Scientist: Which surface does this nanobody cover on the fibronectin type-III domain of human Sushi, nidogen and EGF-like domain-containing protein 1?

The target sequence is: PPANLTAARVTATSAHVVWDAPTPGSLLEAYVINVTTSQSTKSRYVPNGKLASYTVRDLLPGRRYQLSVIAVQSTELGPQHSEPAHLYIITSPRD

The starting nanobody is: EVQLVESGGGLVQPGGSLTLSCAASGSTSSIFYMAWYRQAPGKKRELVAGIYLGGRKSYMDSVKGRFTISRDNAKNSVYLQMNSLRAEDTAVYYCAAYAPIIHPHRGFAVYWGQGTLVTVSS

Co-folded model of the target and the binder:
């Protein structure tokens, strides 16, 4: 699971989140990023398991979001996923 | 929800070829990995070949050089070309699709087809 998930920068329309870099030698394939509001969840597949950050874009100002980061590892039995790491953010207001 | 329909199985002689097809329907835009698994009687299900959304392919060792997985994104379909078939390739072949899911403890779900029988026999 991604460790130490935090928001490094939050604007009115975006959130840049960071987590600990993957352990050397791990075979992470990708990450799944879930962006959840009170009304919906959108999922994004990021095919780069070496990442330790991601910028979520196209958010609405002054809104509460739950962000979830889930590591995906290739195994001999197919992709497996980690437990999610969760983070709540509130985008900046307009003006 | 994703629904998967396999086709292309049958009886074939050793050394022969078959092409398996798997068509996905429903909420297919989020599928990031499709794969073929197989299970022979009395054996554990095993991953035969898989293909990621970006095109990266993987194969089990015993089928490398004989089987080729491919994907047609426009048709939401995956294919397994099986050449130089052997008796040990006899199994029920299952198509699987992996897609993100909204869940407190899971990042994705796996959807399965009903399976198609491949028999390699003299």
């Amino acid at each position: 699971p991604p460790a130490n998930l935090t928001a490094a920068r939050v604007t009115a329309t975006s959130a840049h989140v960071v987590w600990d870099a993957p352990t050397p030698g791990s075979l992470l394939e990708a990450y799944v990023i879930n962006v959840t509001t009170s009304q919906s969840t959108k999922s994004r597949y990021v095919p780069n398991g070496k990442l330790a950050s991601y910028t979520v874009r196209d958010l609405l100002p002054g809104r509460r979001y739950q962000l979830s980061v889930i590591a995906v590892q290739s195994t001999e039995l197919g992709p497996q996923h980690s437990e999610p790491a969760h983070l709540y953010i509130i985008t900046s207001p307009r003006d | 929800e994703v629904q998967l329909v396999e086709s292309g199985g049958g009886l074939v002689q050793p050394g022969g070829s078959l092409t398996l097809s798997c068509a996905a329907s429903g909420s297919t835009s989020s599928i990031f990995y499709m794969a073929w698994y197989r299970q022979a009687p009395g054996k554990k299900r095993e991953l035969v070949a898989g293909i990621y959304l970006g095109g990266r392919k993987s194969y089990m060792d015993s089928v490398k050089g004989r089987f080729t997985i491919s994907r047609d994104n426009a048709k939401n379909s995956v294919y397994l070309q099986m050449n130089s078939l052997r008796a040990e390739d006899t199994a029920v072949y299952y198509c699987a699709a992996y897609a993100p899911i909204i869940h407190p403890h899971r990042g994705f779900a796996v959807y399965w087809g009903q399976g198609t029988l491949v028999t390699v026999s003299s």

Colleague: Mostly beta strands, with some adjoining loop residues. The structures are models, and all binding effects are predicted from them, not measured. Numbering runs sequentially along each chain, without an antibody scheme.

Scientist: What does p.Ile102Gly do in CDR3?

Colleague: Ile102 rests against target Thr41. With glycine, predicted binding is improved, making this design the baseline. Gly102 and binder His103 form backbone hydrogen bonds to target Ser43 and Asn34, respectively, while binder Pro104 takes over Thr41. Glycine's flexibility may let the loop settle closer.

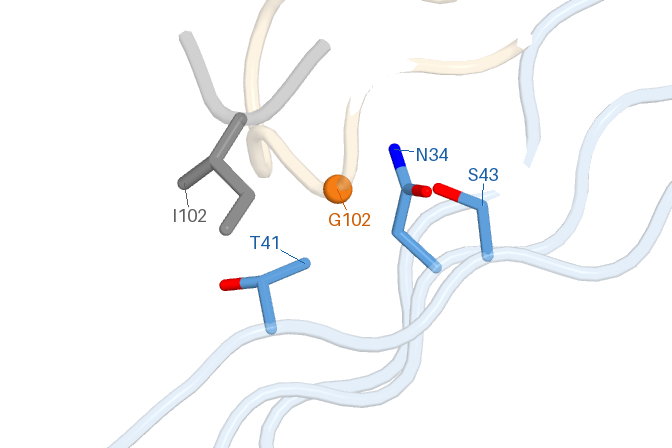
The p.Ile102Gly site, with the old residue gray, the new one orange, and target Asn34, Thr41 and Ser43 blue. Here and below, any dashes link polar atoms that lie close in one sampled model; the text follows the consensus of the predictions, so the two can differ.

Scientist: And p.Tyr33Arg in CDR1?

Colleague: Tyr33 lies against target Pro79. Predicted affinity is far lower, so tyrosine stays. No reliable binding pose emerges, but a flexible, charged side chain probably replaces the ring against proline poorly.

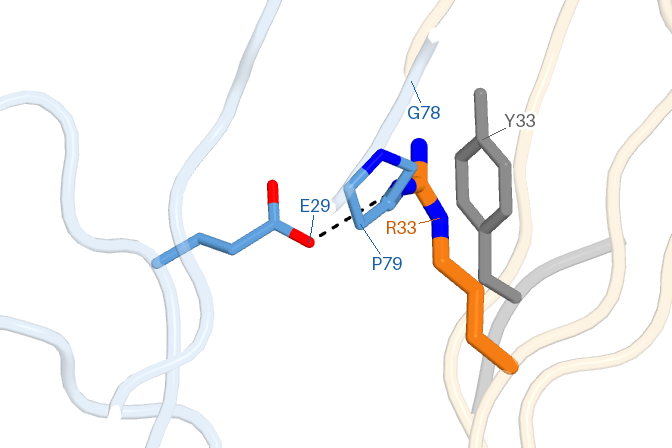
The p.Tyr33Arg site with target Glu29, Gly78 and Pro79.

Scientist: What about p.Pro100Leu in CDR3?

Colleague: Pro100 only grazes target Ser43 and Tyr45. This design is expected to be a stronger binder and becomes the baseline. Leucine packs against both, plus target Val32 and Arg44, apparently filling space that proline leaves open.

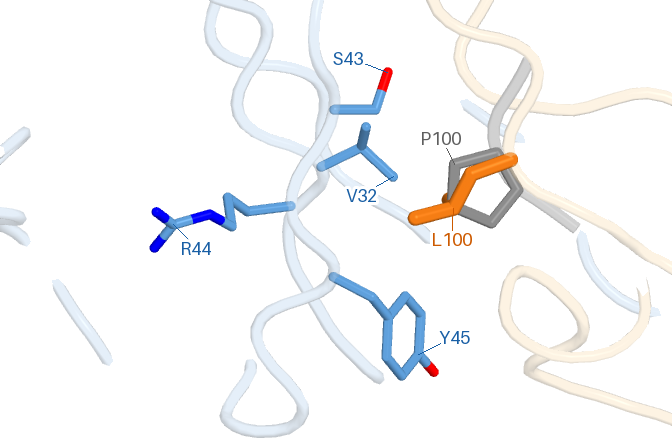
The p.Pro100Leu site with target Val32, Ser43, Arg44 and Tyr45.

Scientist: How does p.Gly54Thr + p.Ser58Thr fare in CDR2?

Colleague: Neither original residue has a steady target contact. Predicted affinity is higher, and both substitutions carry forward. Thr54 meets target Pro47, Thr58 brushes target Ser74, and binder Leu53 gains target Tyr45. The added packing may help, though neither substitution can be credited alone.

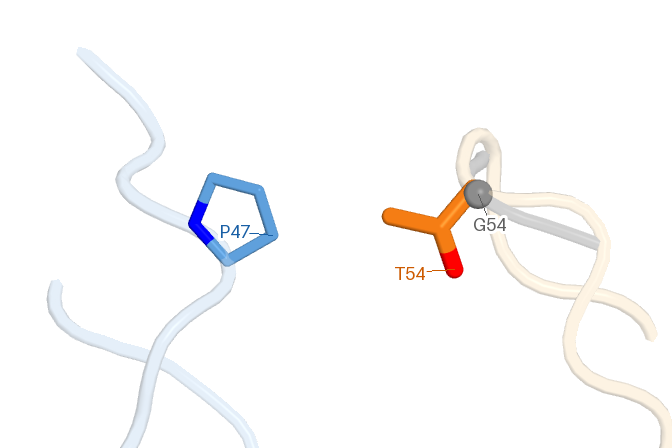
The p.Gly54Thr site with target Pro47.

Scientist: And p.Tyr52Phe + p.Thr58Asn + p.Arg106Pro, across CDR2 and CDR3?

Colleague: Tyr52 contacts target Glu29 and Pro79 and hydrogen-bonds to Ser74, which binder Thr58 brushes. Arg106 skims target Asn34, Ile70 and His81. Predicted binding is reduced, so the baseline stands. Phe52 keeps the packing but lacks the bonding hydroxyl, Asn58 has no steady partner, and Pro106 meets target Pro84. CDR3 also loses its backbone bonds to target Ser43 and Asn34 and its packing against Arg44. Any of these losses could matter.

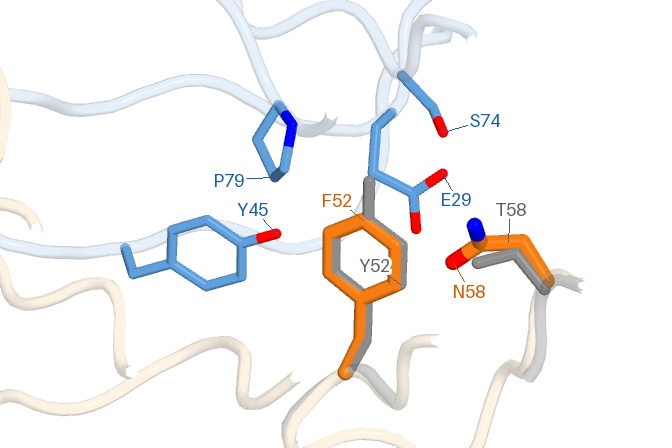
The p.Tyr52Phe + p.Thr58Asn sites with target Glu29, Tyr45, Ser74 and Pro79.

Scientist: What of p.Tyr52Lys + p.Leu100Trp + p.Phe108Trp?

Colleague: Tyr52 and Leu100 have the contacts already described, and Phe108 in CDR3 nestles among target Val72, Pro79, Gln80 and His81. The design is expected to be a much weaker binder and is dropped. Without a dependable pose, crowding by the tryptophans and loss of the tyrosine ring are only possible explanations.

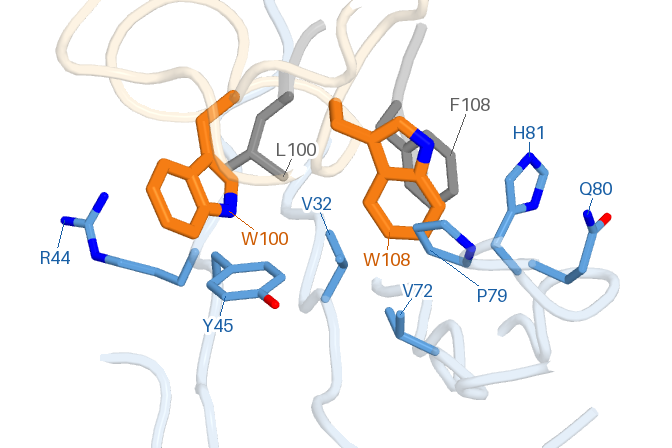
The p.Leu100Trp + p.Phe108Trp sites with target residues including Val32, Tyr45, Val72 and Pro79.

Scientist: And p.His105Tyr in CDR3?

Colleague: His105 packs against target His86 and hydrogen-bonds to it. Predicted binding is essentially unchanged, so histidine stays. Tyrosine keeps only the packing, suggesting that the bond adds little.

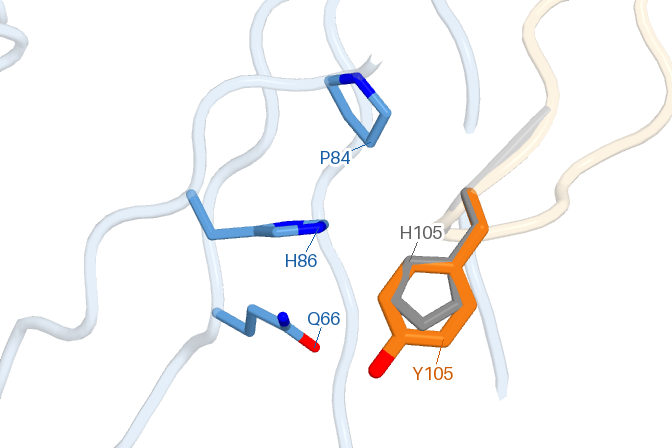
The p.His105Tyr site with target Gln66, Pro84 and His86.

Scientist: What does p.Leu53Ile do in CDR2?

Colleague: Leu53 leans on target Tyr45. Predicted affinity is similar, and leucine remains. Isoleucine makes the same contact, so either hydrophobic shape seems adequate.

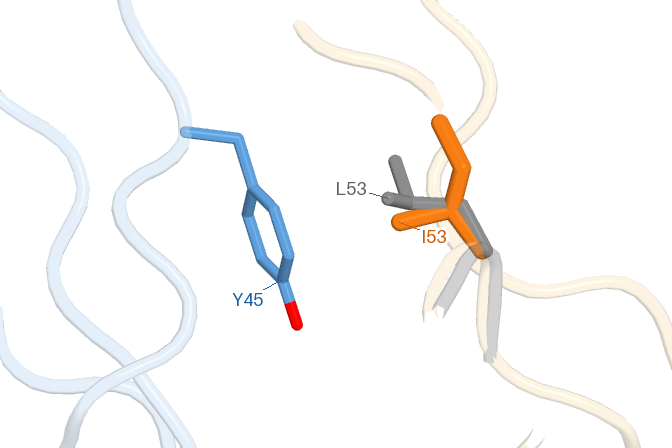
The p.Leu53Ile site with target Tyr45.

Scientist: How about p.Gly102Asp?

Colleague: The Gly102 backbone bonds to target Ser43. Predicted binding is about the same, leaving glycine in place. Aspartate keeps that bond, adds one to the Ser43 backbone and touches target Thr41 and Lys42. Binder His105 stops packing against target His86, perhaps offsetting those gains.

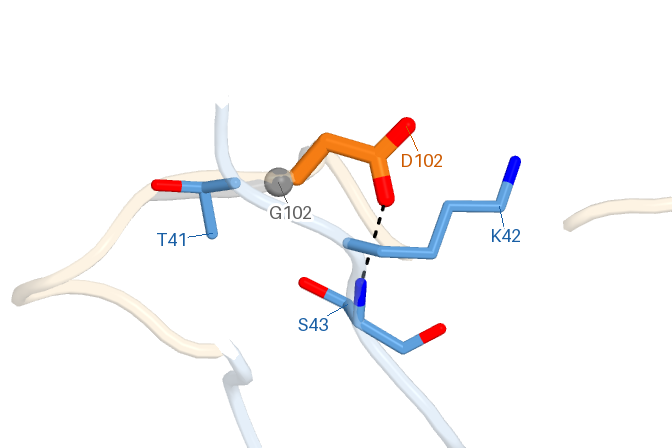
The p.Gly102Asp site with target Thr41, Lys42 and Ser43.

Scientist: And p.His103Asn + p.His105Tyr + p.Gly107Pro in CDR3?

Colleague: His103 and Gly107 make backbone bonds to target Asn34 and His81, respectively, and His105 engages target His86. Predicted binding is improved, and all three enter the baseline. Asn103 keeps its bond, Tyr105 keeps its packing, and Pro107 trades its bond for packing against target Val32, Ile70 and His81. Backbone bonds to target Ser43 and Ser68 disappear, while CDR2 gains packing against target Glu29 and Ser74. Proline may stiffen the loop and cover a hydrophobic patch, but its effect is not isolated.

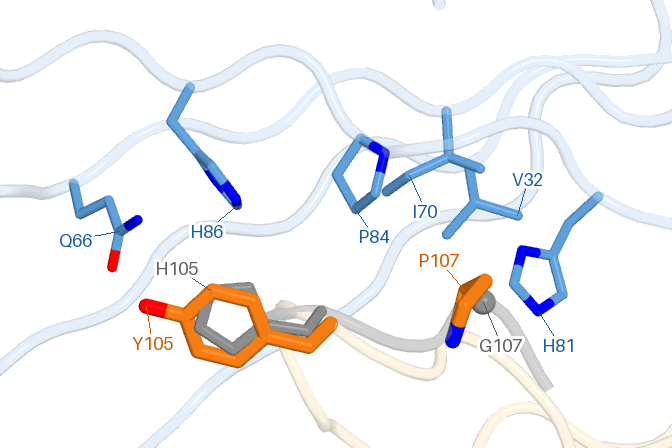
The p.His105Tyr + p.Gly107Pro sites with target residues including Val32, Ile70, His81 and His86.

Scientist: What happens with p.Tyr52Trp?

Colleague: Tyr52 sits against target Glu29, Ser74 and Pro79, hydrogen-bonding to the serine. Predicted affinity holds level, so tyrosine stays. Tryptophan loses the bond but also reaches target Val72, which may compensate.

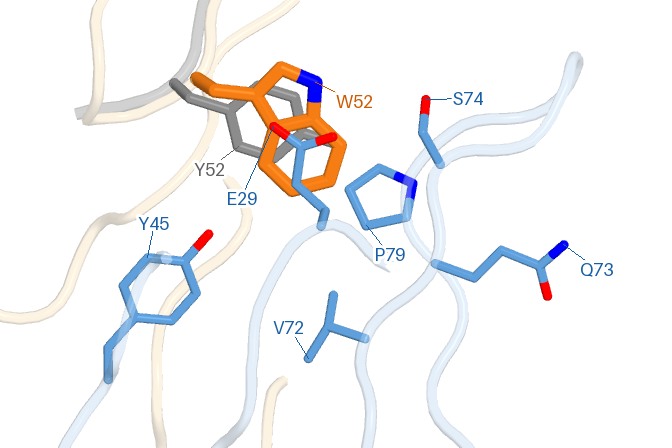
The p.Tyr52Trp site with target residues including Glu29, Val72, Ser74 and Pro79.

Scientist: And p.Thr54Ser + p.Arg56Ser in CDR2?

Colleague: Thr54 contacts target Pro47, while Arg56 forms a salt bridge with target Glu29 and a hydrogen bond to Ser74. Predicted affinity is lower, and neither is kept. Both serines merely graze the target, and framework Leu47 loses target Leu77. Losing the charge pair plausibly contributes, though the substitutions are not separated.

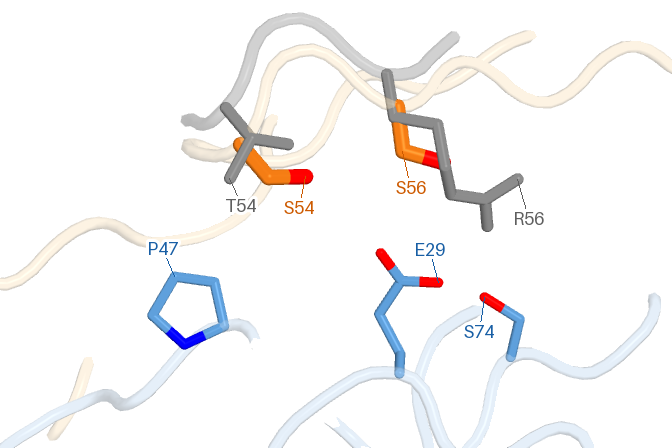
The p.Thr54Ser + p.Arg56Ser sites with target Glu29, Pro47 and Ser74.

Scientist: How does p.Phe32Ser fare in CDR1?

Colleague: Phe32 spans target Tyr45 and Pro79. Predicted binding is greatly reduced, so phenylalanine remains. Serine reaches only Tyr45. Binder Phe108 shifts from target Pro79 toward Val32 and Tyr45, and binder Asn103 loses its backbone bond. The Phe32 ring therefore seems to organize its neighbours too.

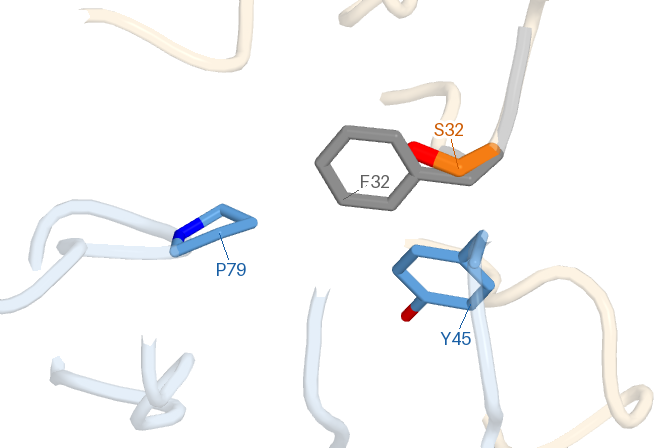
The p.Phe32Ser site with target Tyr45 and Pro79.

Scientist: What about p.Pro107Trp?

Colleague: Pro107 covers target Val32, Ile70 and His81. The design is expected to be a weaker binder, so proline stays. Tryptophan keeps those partners and adds target Asn34, Ser68, Val69 and Pro84, but binder Tyr105 loses target His86. Bulk or lost rigidity may unsettle the loop despite the wider contact.

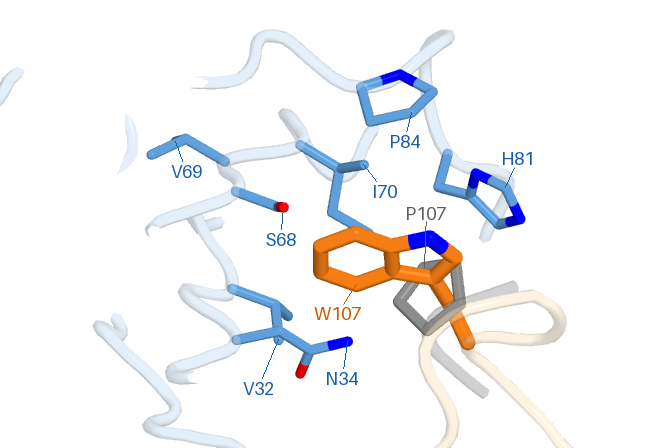
The p.Pro107Trp site with target residues including Val32, Ile70, His81 and Pro84.

Scientist: And p.Ser30Asp in CDR1?

Colleague: Ser30 makes no lasting target contact. Predicted binding is effectively unchanged, and the baseline stands. Aspartate finds no partner either, which probably explains this.

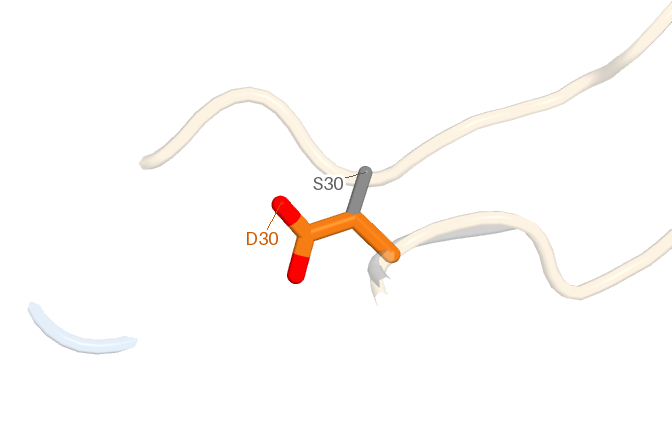
The p.Ser30Asp site, with no target residue near enough to draw.

Scientist: What does p.Gly102Glu do?

Colleague: Gly102 now only skims target Thr41 and Ser43. Predicted affinity is comparable, so glycine is retained. Glutamate packs against Thr41 and binder Pro104 regains a backbone bond to target Ser68, while binder Leu100 loses target Ser43, possibly an even trade.

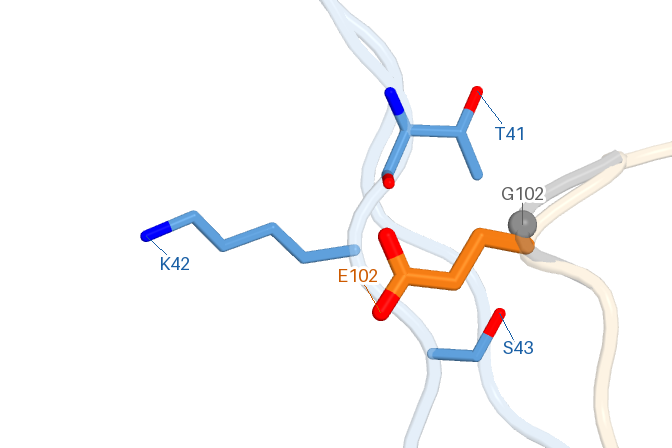
The p.Gly102Glu site with target Thr41, Lys42 and Ser43.

Scientist: Which design is best overall?

Colleague: The one carrying p.Gly54Thr + p.Ser58Thr + p.Pro100Leu + p.Ile102Gly + p.His103Asn + p.His105Tyr + p.Gly107Pro. Its predicted affinity is far higher than the starting design's, and its interface is modelled with confidence.

Its sequence is: EVQLVESGGGLVQPGGSLTLSCAASGSTSSIFYMAWYRQAPGKKRELVAGIYLTGRKTYMDSVKGRFTISRDNAKNSVYLQMNSLRAEDTAVYYCAAYALIGNPYRPFAVYWGQGTLVTVSS

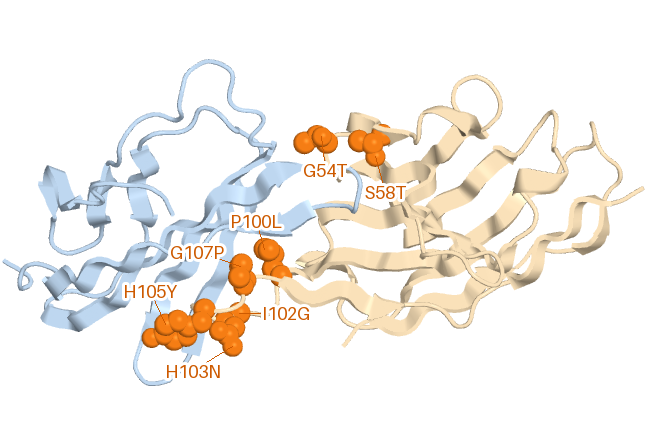
The final complex, with the target pale blue, the binder pale orange and side chains that differ from the start as orange spheres.

Scientist: So what does this target want from a binder?

Colleague: The predictions favor aromatic rings around target Pro79, supplied by binder Phe32, Tyr33, Tyr98, Phe108 and tyrosine or tryptophan at 52. Framework Tyr37 and Leu47 hold target Leu77 nearby. In CDR2, they favor leucine or isoleucine at 53 against target Tyr45, with Thr54 and Arg56 together facing target Pro47 and Glu29. In CDR3, they favor moderately sized nonpolar residues, Leu100 and Pro107, around target Val32.

Binder position 102 accepts glycine, aspartate or glutamate, with isoleucine less favored, and positions 30 and 105 show some latitude. The predictions argue against serine at 32, arginine at 33, tryptophan at 107, and shortening 54 and 56 together. Extra contacts alone do not ensure better predicted binding, especially when neighbouring residues lose theirs.